A tyrosine lies midway along the strand that forms one side of this site on DicA, a transcriptional repressor from Enterobacterales. The other side is a helix bearing a second pair of aromatic rings, aliphatic side chains and several charges. The starting design was a 64-residue minibinder. All structures and outcomes described here were predicted computationally, and none was tested in the laboratory.

Target sequence: MTNDNSIASRLIERRVMLGWSQNELAKQSEVAPAQISRYESGKSKPSTQVIGRLANAMYVPFEWLAYGDTTRFENVKNESGEMLYSIGMSADIVDMIDKEALRLNVDPGELTRAVLILGYEIYKNKK

Starting binder sequence: MDKALKLLIAHFLVEDGREEEAKELLKDSGFMSYEEFEQYTFTLEPIGRASPDIVEFELRLRPR

A model of the two together, with the target as the first chain:
Amino acid sequence: MTNDNSIASRLIERRVMLGWSQNELAKQSEVAPAQISRYESGKSKPSTQVIGRLANAMYVPFEWLAYGDTTRFENVKNESGEMLYSIGMSADIVDMIDKEALRLNVDPGELTRAVLILGYEIYKNKK
Amino acid sequence: MDKALKLLIAHFLVEDGREEEAKELLKDSGFMSYEEFEQYTFTLEPIGRASPDIVEFELRLRPR
Repeated sequence: MTNDNSIASRLIERRVMLGWSQNELAKQSEVAPAQISRYESGKSKPSTQVIGRLANAMYVPFEWLAYGDTTRFENVKNESGEMLYSIGMSADIVDMIDKEALRLNVDPGELTRAVLILGYEIYKNKK
Repeated sequence: MDKALKLLIAHFLVEDGREEEAKELLKDSGFMSYEEFEQYTFTLEPIGRASPDIVEFELRLRPR
């Protein structure tokens, strides 16, 4: 399907990943449900301050929600005591792992694990 | 190394029985003790493309 890299699409994706309705996001962010509906439909763009409240409520960095920047995450707990982090990986590497996992008939997660451990072995041997 | 990546690698090391290496890796982090780290289960799921060049994964730490 289309790759929509907008505030609206990131709002929807994160809210759904958390298992939240628009009303639950409204409650957590103290942003009106009608406003959230307008932001997610693309009819309105949230101000910087509203982006901050939404990002804080959804446990993502401001920069990710505002621009899609995945370089920063913090130790923030949700109501269930869970901590949520983002890890950005090169799309080329992810695509290579997915393709190779299919070819070898192995779980892509297990191949990702193996690649990361191998990279860690190399990393720890540098001066 | 990024804090989230350190947590993920430490998790994989423990699954492989390499707990002392996990302790060493987390010692430099300053954000979570190994004792606190042990209190969580870990899942890693893709959540989408943050850009044409980056796939974002969610690392979720759920209390045991």

In the starting model, the binder's second strand paired with the target strand through backbone hydrogen bonds to M83, Y85, I87 and M89. The binder's first helix lay across target Y85 and I87 and reached R113, L116, I117 and Y120 on the target helix. Each trial was made on, and compared with, the best design so far, called the incumbent.

## Trial 1

A4->W + R49->M + R60->F was expected to reduce affinity sharply. Binder A4 had sat against target Y85 and I87, R49 had formed a salt bridge with target D95, and R60 had paired with target E82 while touching L84. The variant could not be placed reliably on the target. Crowding by tryptophan and the loss of charge pairs were both plausible causes, but could not be separated.

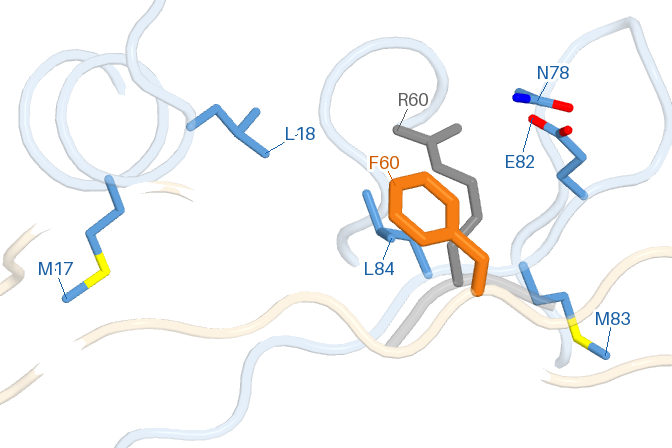
R60->F near target E82, M83 and L84, with the old side chain in gray, the new one in orange and target residues in blue. In every panel, a dashed line is a polar contact in that particular model; the text goes by what most predictions agree on, which may be fewer bonds.

## Trial 2

D28->E left predicted affinity essentially unchanged. Neither acid made a persistent target contact from this position in the binder's second helix, so the added length apparently found no partner. Elsewhere, binder K3 reached target E74 and the backbone of binder E15 bonded to target R113, without evident benefit. The starting design remained the incumbent.

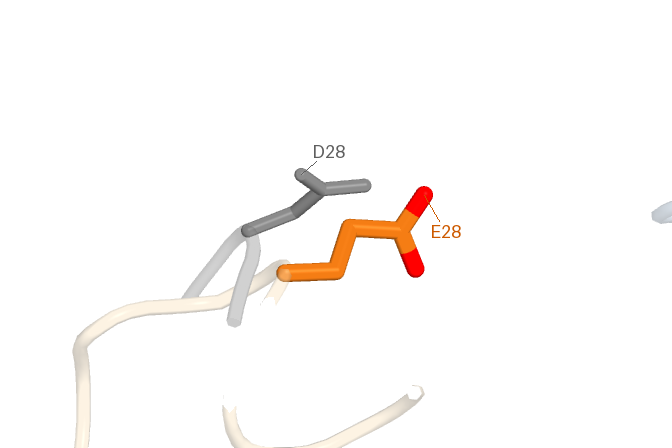
D28->E, with no target residue near enough to be drawn.

## Trial 3

With L7->F + D16->W + E58->W, predicted affinity fell steeply. Binder L7 had rested on target Y85, D16 had formed a salt bridge with target R113, and E58 had lain against target L84. No dependable binding arrangement emerged for the variant. The added aromatic bulk may have been too much for the interface, although no single change could be blamed.

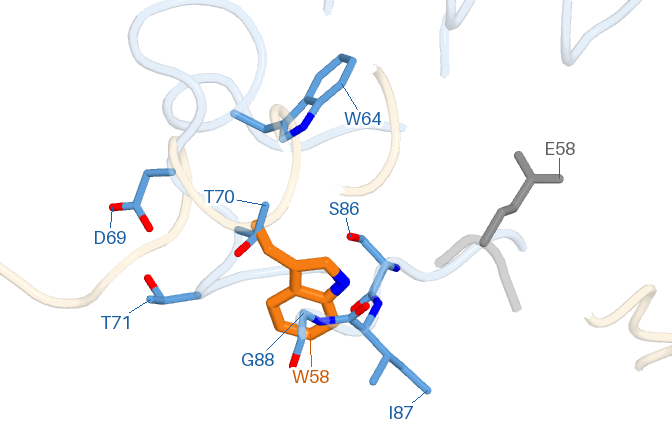
E58->W, with the variant superimposed on the earlier pose, near target W64, S86, I87 and G88.

## Trial 4

L8->K + I9->V + F12->L had little effect on predicted affinity, and was not retained. In the binder's first helix, V9 still met target Y120, and L12 kept the contacts of phenylalanine with target R113, L116 and I117. K8 gave up target I87 and only grazed L116, while binder E21 gained a hydrogen bond to target Y120. Smaller nonpolar residues thus seemed adequate against the target helix.

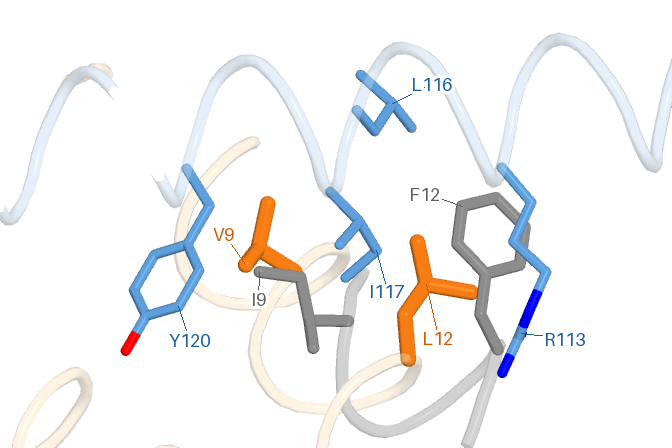
F12->L and I9->V beside target R113, L116, I117 and Y120.

## Trial 5

Q39->D + L61->K was expected to reduce affinity greatly. Binder position 39 made no lasting target contact in either form. L61 had lain between target M83 and Y85, with its backbone bonded to M83. K61 instead met target E82 and L84, forming a salt bridge and a backbone bond with E82. The pose moved, and binder L59 now paired with target L84. This suggested that a charge on the nonpolar face had pulled the strands out of register, though Q39->D was not tested separately.

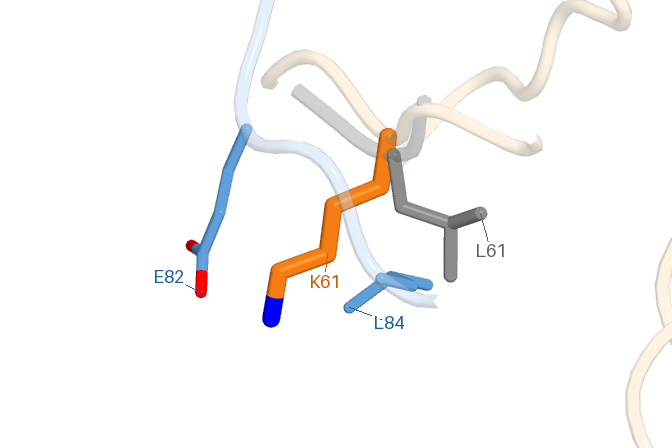
L61->K beside target E82 and L84, with the old binder superimposed on the new pose.

## Trial 6

F12->Y raised predicted affinity, and the variant became the incumbent. Binder F12 had touched target R113, L116 and I117. Y12 kept R113 and I117 and added a hydrogen bond from its own backbone to R113. Binder I9 took up contact with target L116 as L8 lost it, and L13 left target I117. Tyrosine may have suited the border between a charged and a nonpolar surface, reseating the helix, but no bond from its hydroxyl explained the gain.

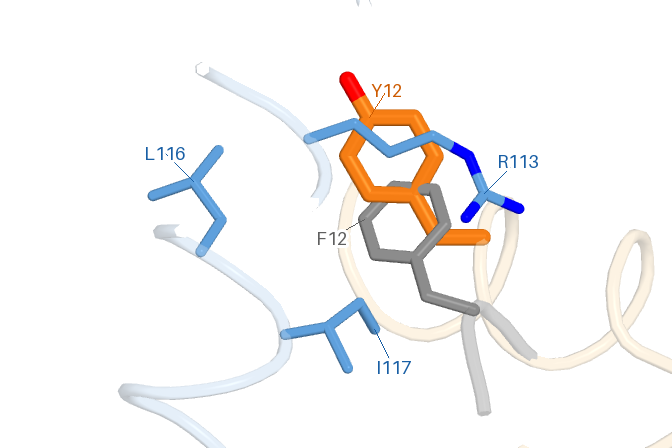
F12->Y beside target R113, L116 and I117.

## Trial 7

After F31->T, predicted affinity was about level with that of the incumbent, which stood. In the loop following the binder's second helix, the backbone of F31 had bonded to target N75, whereas T31 only brushed target Y85. Neither the ring nor that bond appeared essential.

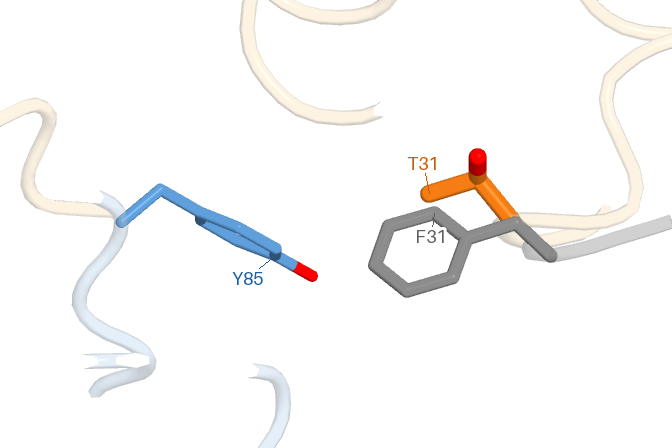
F31->T near target Y85, with the old binder superimposed on the new pose.

## Trial 8

L61->M made no appreciable difference to predicted affinity and was not adopted. Methionine preserved the backbone bond to target M83 and the side-chain contacts with M83 and Y85. In contrast to the lysine of trial 5, it is uncharged, which probably let it occupy the same nonpolar surface as leucine.

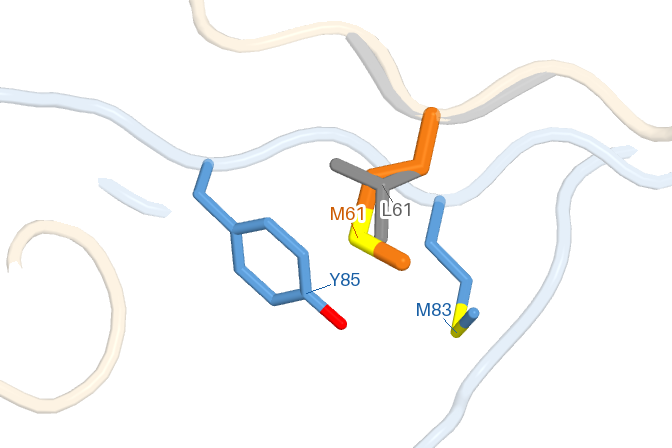
L61->M beside target M83 and Y85, with the old binder superimposed on the new pose.

## Trial 9

A large fall in predicted affinity followed D16->W + E56->H. Binder W16 lay against target R113, A114 and I117, but could not replace the salt bridge from D16 to R113. On the binder strand, H56 lost the hydrogen bond that E56 had made to target S86 and only skimmed S86, I87 and G88. The backbone bond from binder Y12 to R113 also disappeared. New nonpolar contact apparently failed to repay these polar losses, whichever change mattered more.

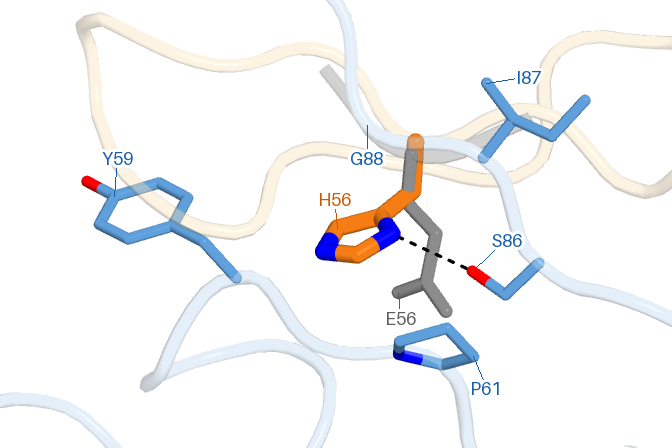
E56->H near target S86, I87 and G88, with the old binder superimposed on the new pose.

## Trial 10

F31->I + R49->L + I54->M was predicted to leave affinity much as it was, so the incumbent stayed. Binder I31 lacked the backbone bond to target N75, and L49 traded the salt bridge with target D95 for a glancing contact with A91. M54 extended the contact of I54 with target G88 to M89. These peripheral positions seemed tolerant, although gains and losses could have cancelled.

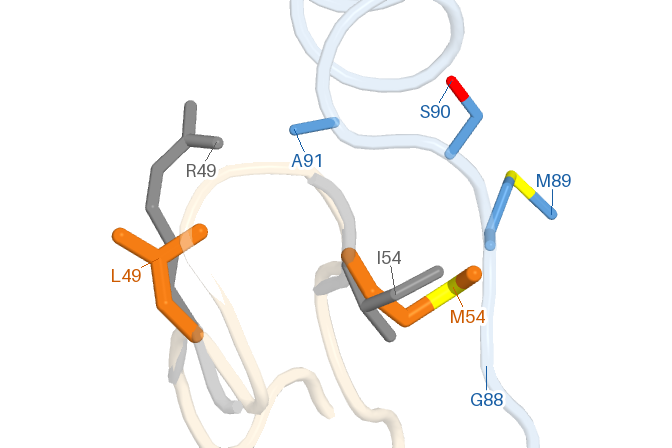
I54->M and R49->L near target G88, M89, S90 and A91, with the old binder superimposed on the new pose.

## Trial 11

Y40->D alone was expected to reduce affinity severely. From the binder's first strand, Y40 had hydrogen-bonded to target K77 and rested against M83. The short, charged aspartate maintained no contact with the target. Binder L25 also left target Y120, and R60 loosened against target E82. Such distant effects suggested that the ring had supported the binder's own structure as well as the interface.

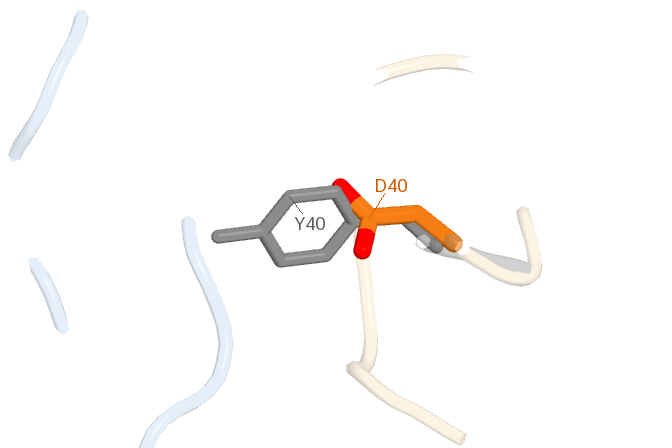
Y40->D, with the old binder superimposed on the new pose and no target residue within drawing range.

## Trial 12

Predicted affinity dropped markedly with E36->I + E58->D + L59->M. In the binder's third helix, position 36 exchanged a faint contact with target K77 for equally faint ones with V16 and M17. The shorter D58 only grazed target L84, on which E58 had rested. M59 retained the backbone bond to target Y85 and touched both Y85 and I87. Binder Y40 lost its bond to target K77, but these modest differences did not clearly explain so large a fall.

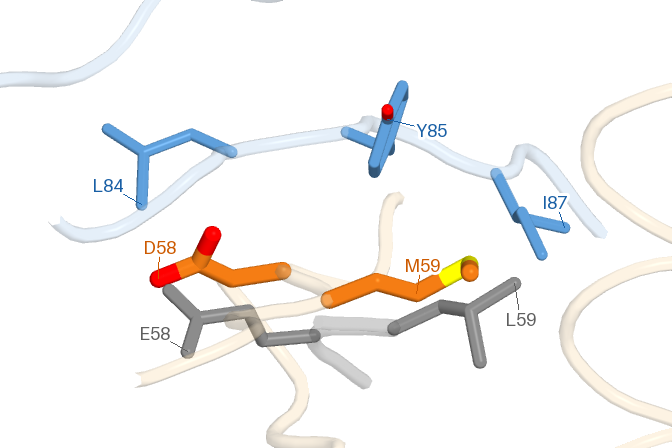
L59->M and E58->D beside target L84, Y85 and I87.

## Trial 13

R49->Y was roughly neutral for predicted affinity and was not carried forward. Tyrosine gave up the salt bridge with target D95 and made only marginal contact with A91. As in trial 10, that charge pair looked dispensable, perhaps because exposed salt bridges compete with water. The bond from binder Y40 to target K77 also vanished, so its loss alone was unlikely to explain trial 11.

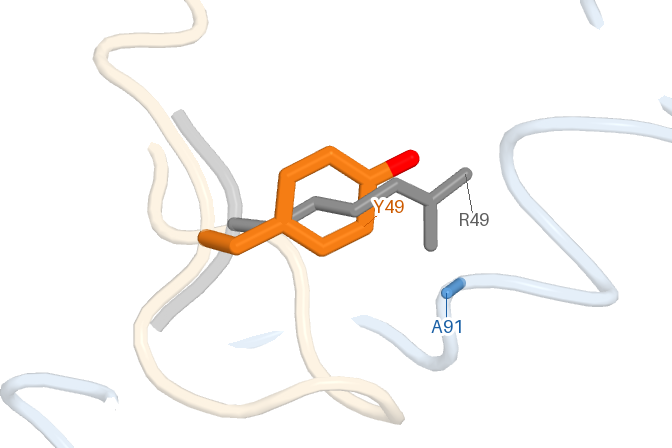
R49->Y near target A91, with the old binder superimposed on the new pose.

## Trial 14

M1->E + E36->Y + L59->F lowered predicted affinity. At the binder's N-terminus, glutamate lost the contact that methionine had made with target Y123. Y36 reached target V16 and M17 and bonded to K77. F59 kept the strand pairing and touched target Y85 and I87, but neighbouring binder E58 left target L84. Added contacts were therefore no guarantee of improvement. Positions 36 and 59 had also changed together in trial 12, leaving their separate effects unknown.

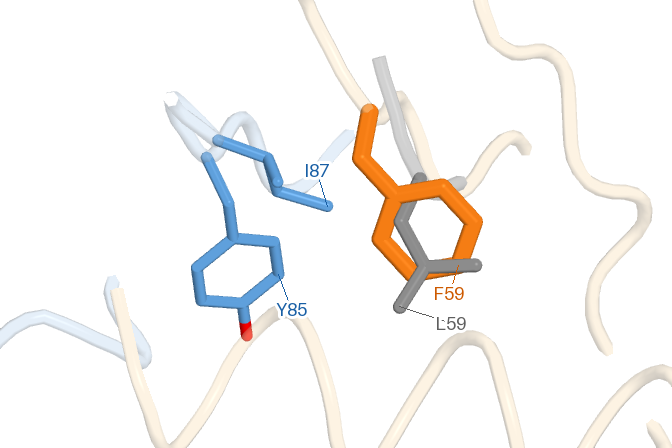
L59->F beside target Y85 and I87.

## Trial 15

D28->E + S29->A + L61->M was expected to enhance affinity, and gave a new incumbent. Where binder D28 had made no stable contact, E28 lay against target Y59, hydrogen-bonded to Y123 and formed a salt bridge with K127. Position 29 stayed clear of the target, and M61 preserved the contacts of leucine. Binder K3 and E21 gained bonds to target N75 and Y120, respectively.

D28->E and L61->M had each been neutral alone, the former on the starting design. Alanine favors helices and may have helped position the longer acid, but S29->A was never isolated, so the gain belonged to the combination.

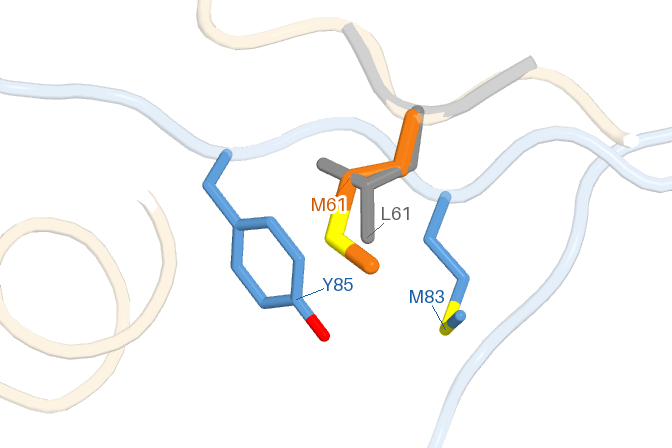
L61->M beside target M83 and Y85, with the old binder superimposed on the new pose.

## Trial 16

L44->H caused a steep decline in predicted affinity. Binder L44, on the first strand, had only grazed target I87, and histidine made no sustained contact. Yet binder K3 lost target N75 and Y85, and E28 left target Y59. The leucine probably served the binder's core, where a polar ring could have displaced the helices that presented those residues.

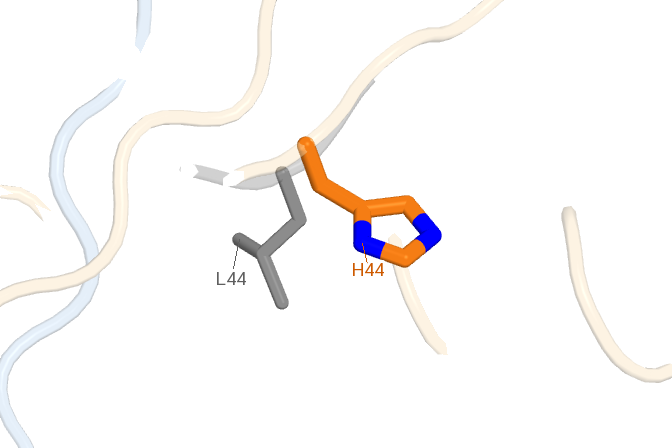
L44->H, with the old binder superimposed on the new pose and no target residue close enough to show.

## Trial 17

With M32->Y + A50->D, predicted affinity rose, and the variant replaced the incumbent. Binder M32 had touched target M83, whereas Y32 hydrogen-bonded to target R14 and lay against M17, a use of both its polar and aromatic character. Position 50 did not engage the target in either form. Binder K3 gained target F73, and the backbone of G30 bonded to target N75. Binder Y40 left target M83, further suggesting a structural role for that ring. The contacts pointed to Y32, although neither change was tried alone.

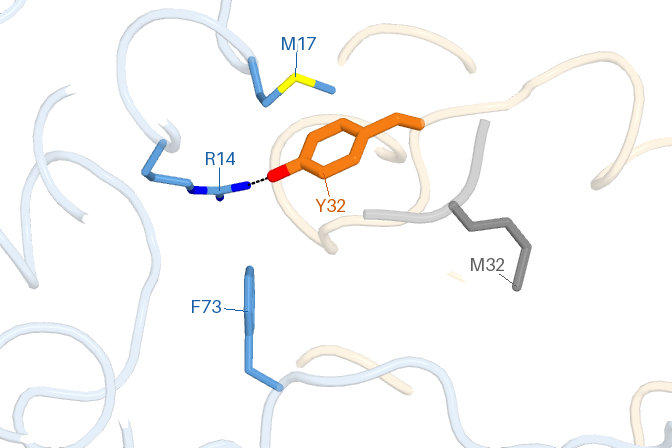
M32->Y near target R14, M17 and F73, with the old binder superimposed on the new pose.

## The resulting design

The best design carried F12->Y + D28->E + S29->A + M32->Y + A50->D + L61->M. Its predicted affinity was far above that of the starting design, and its interface was modelled with confidence.

Final binder sequence: MDKALKLLIAHYLVEDGREEEAKELLKEAGFYSYEEFEQYTFTLEPIGRDSPDIVEFELRMRPR

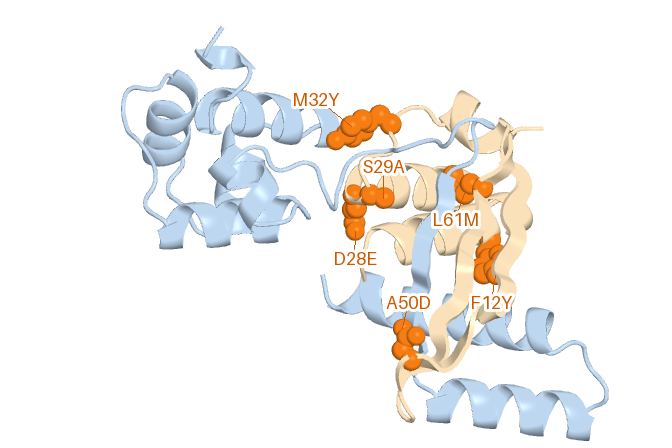
The final complex, with the target in pale blue, the binder in pale orange and side chains that differ from the start as orange spheres.

## What the predictions favored

The predictions favored a binder strand paired in register with target M83 to M89, presenting nonpolar side chains at binder positions 55, 57, 59 and 61, with leucine or methionine at 61. Against the target helix, they favored tyrosine at binder position 12, with aliphatic neighbours covering target L116, I117 and Y120. The best model also had binder acids at 15 and 16 facing target R113, E56 bonded to target S86, and R60 and R62 facing target E82. Its rim was extended by binder E28, alongside A29, reaching target Y123 and K127, and by Y32 reaching target R14 and M17.

Binder positions 31 and 49 tolerated varied side chains. The clearest things to avoid were a charge in place of binder Y40 and a polar ring in place of L44, both of which probably supported the fold. Lysine at binder position 61, tryptophan at 4 or 16, and replacements at 56, 58, 59 or 60 appeared only in combinations with lower predicted affinity, and so warranted caution without being individually ruled out.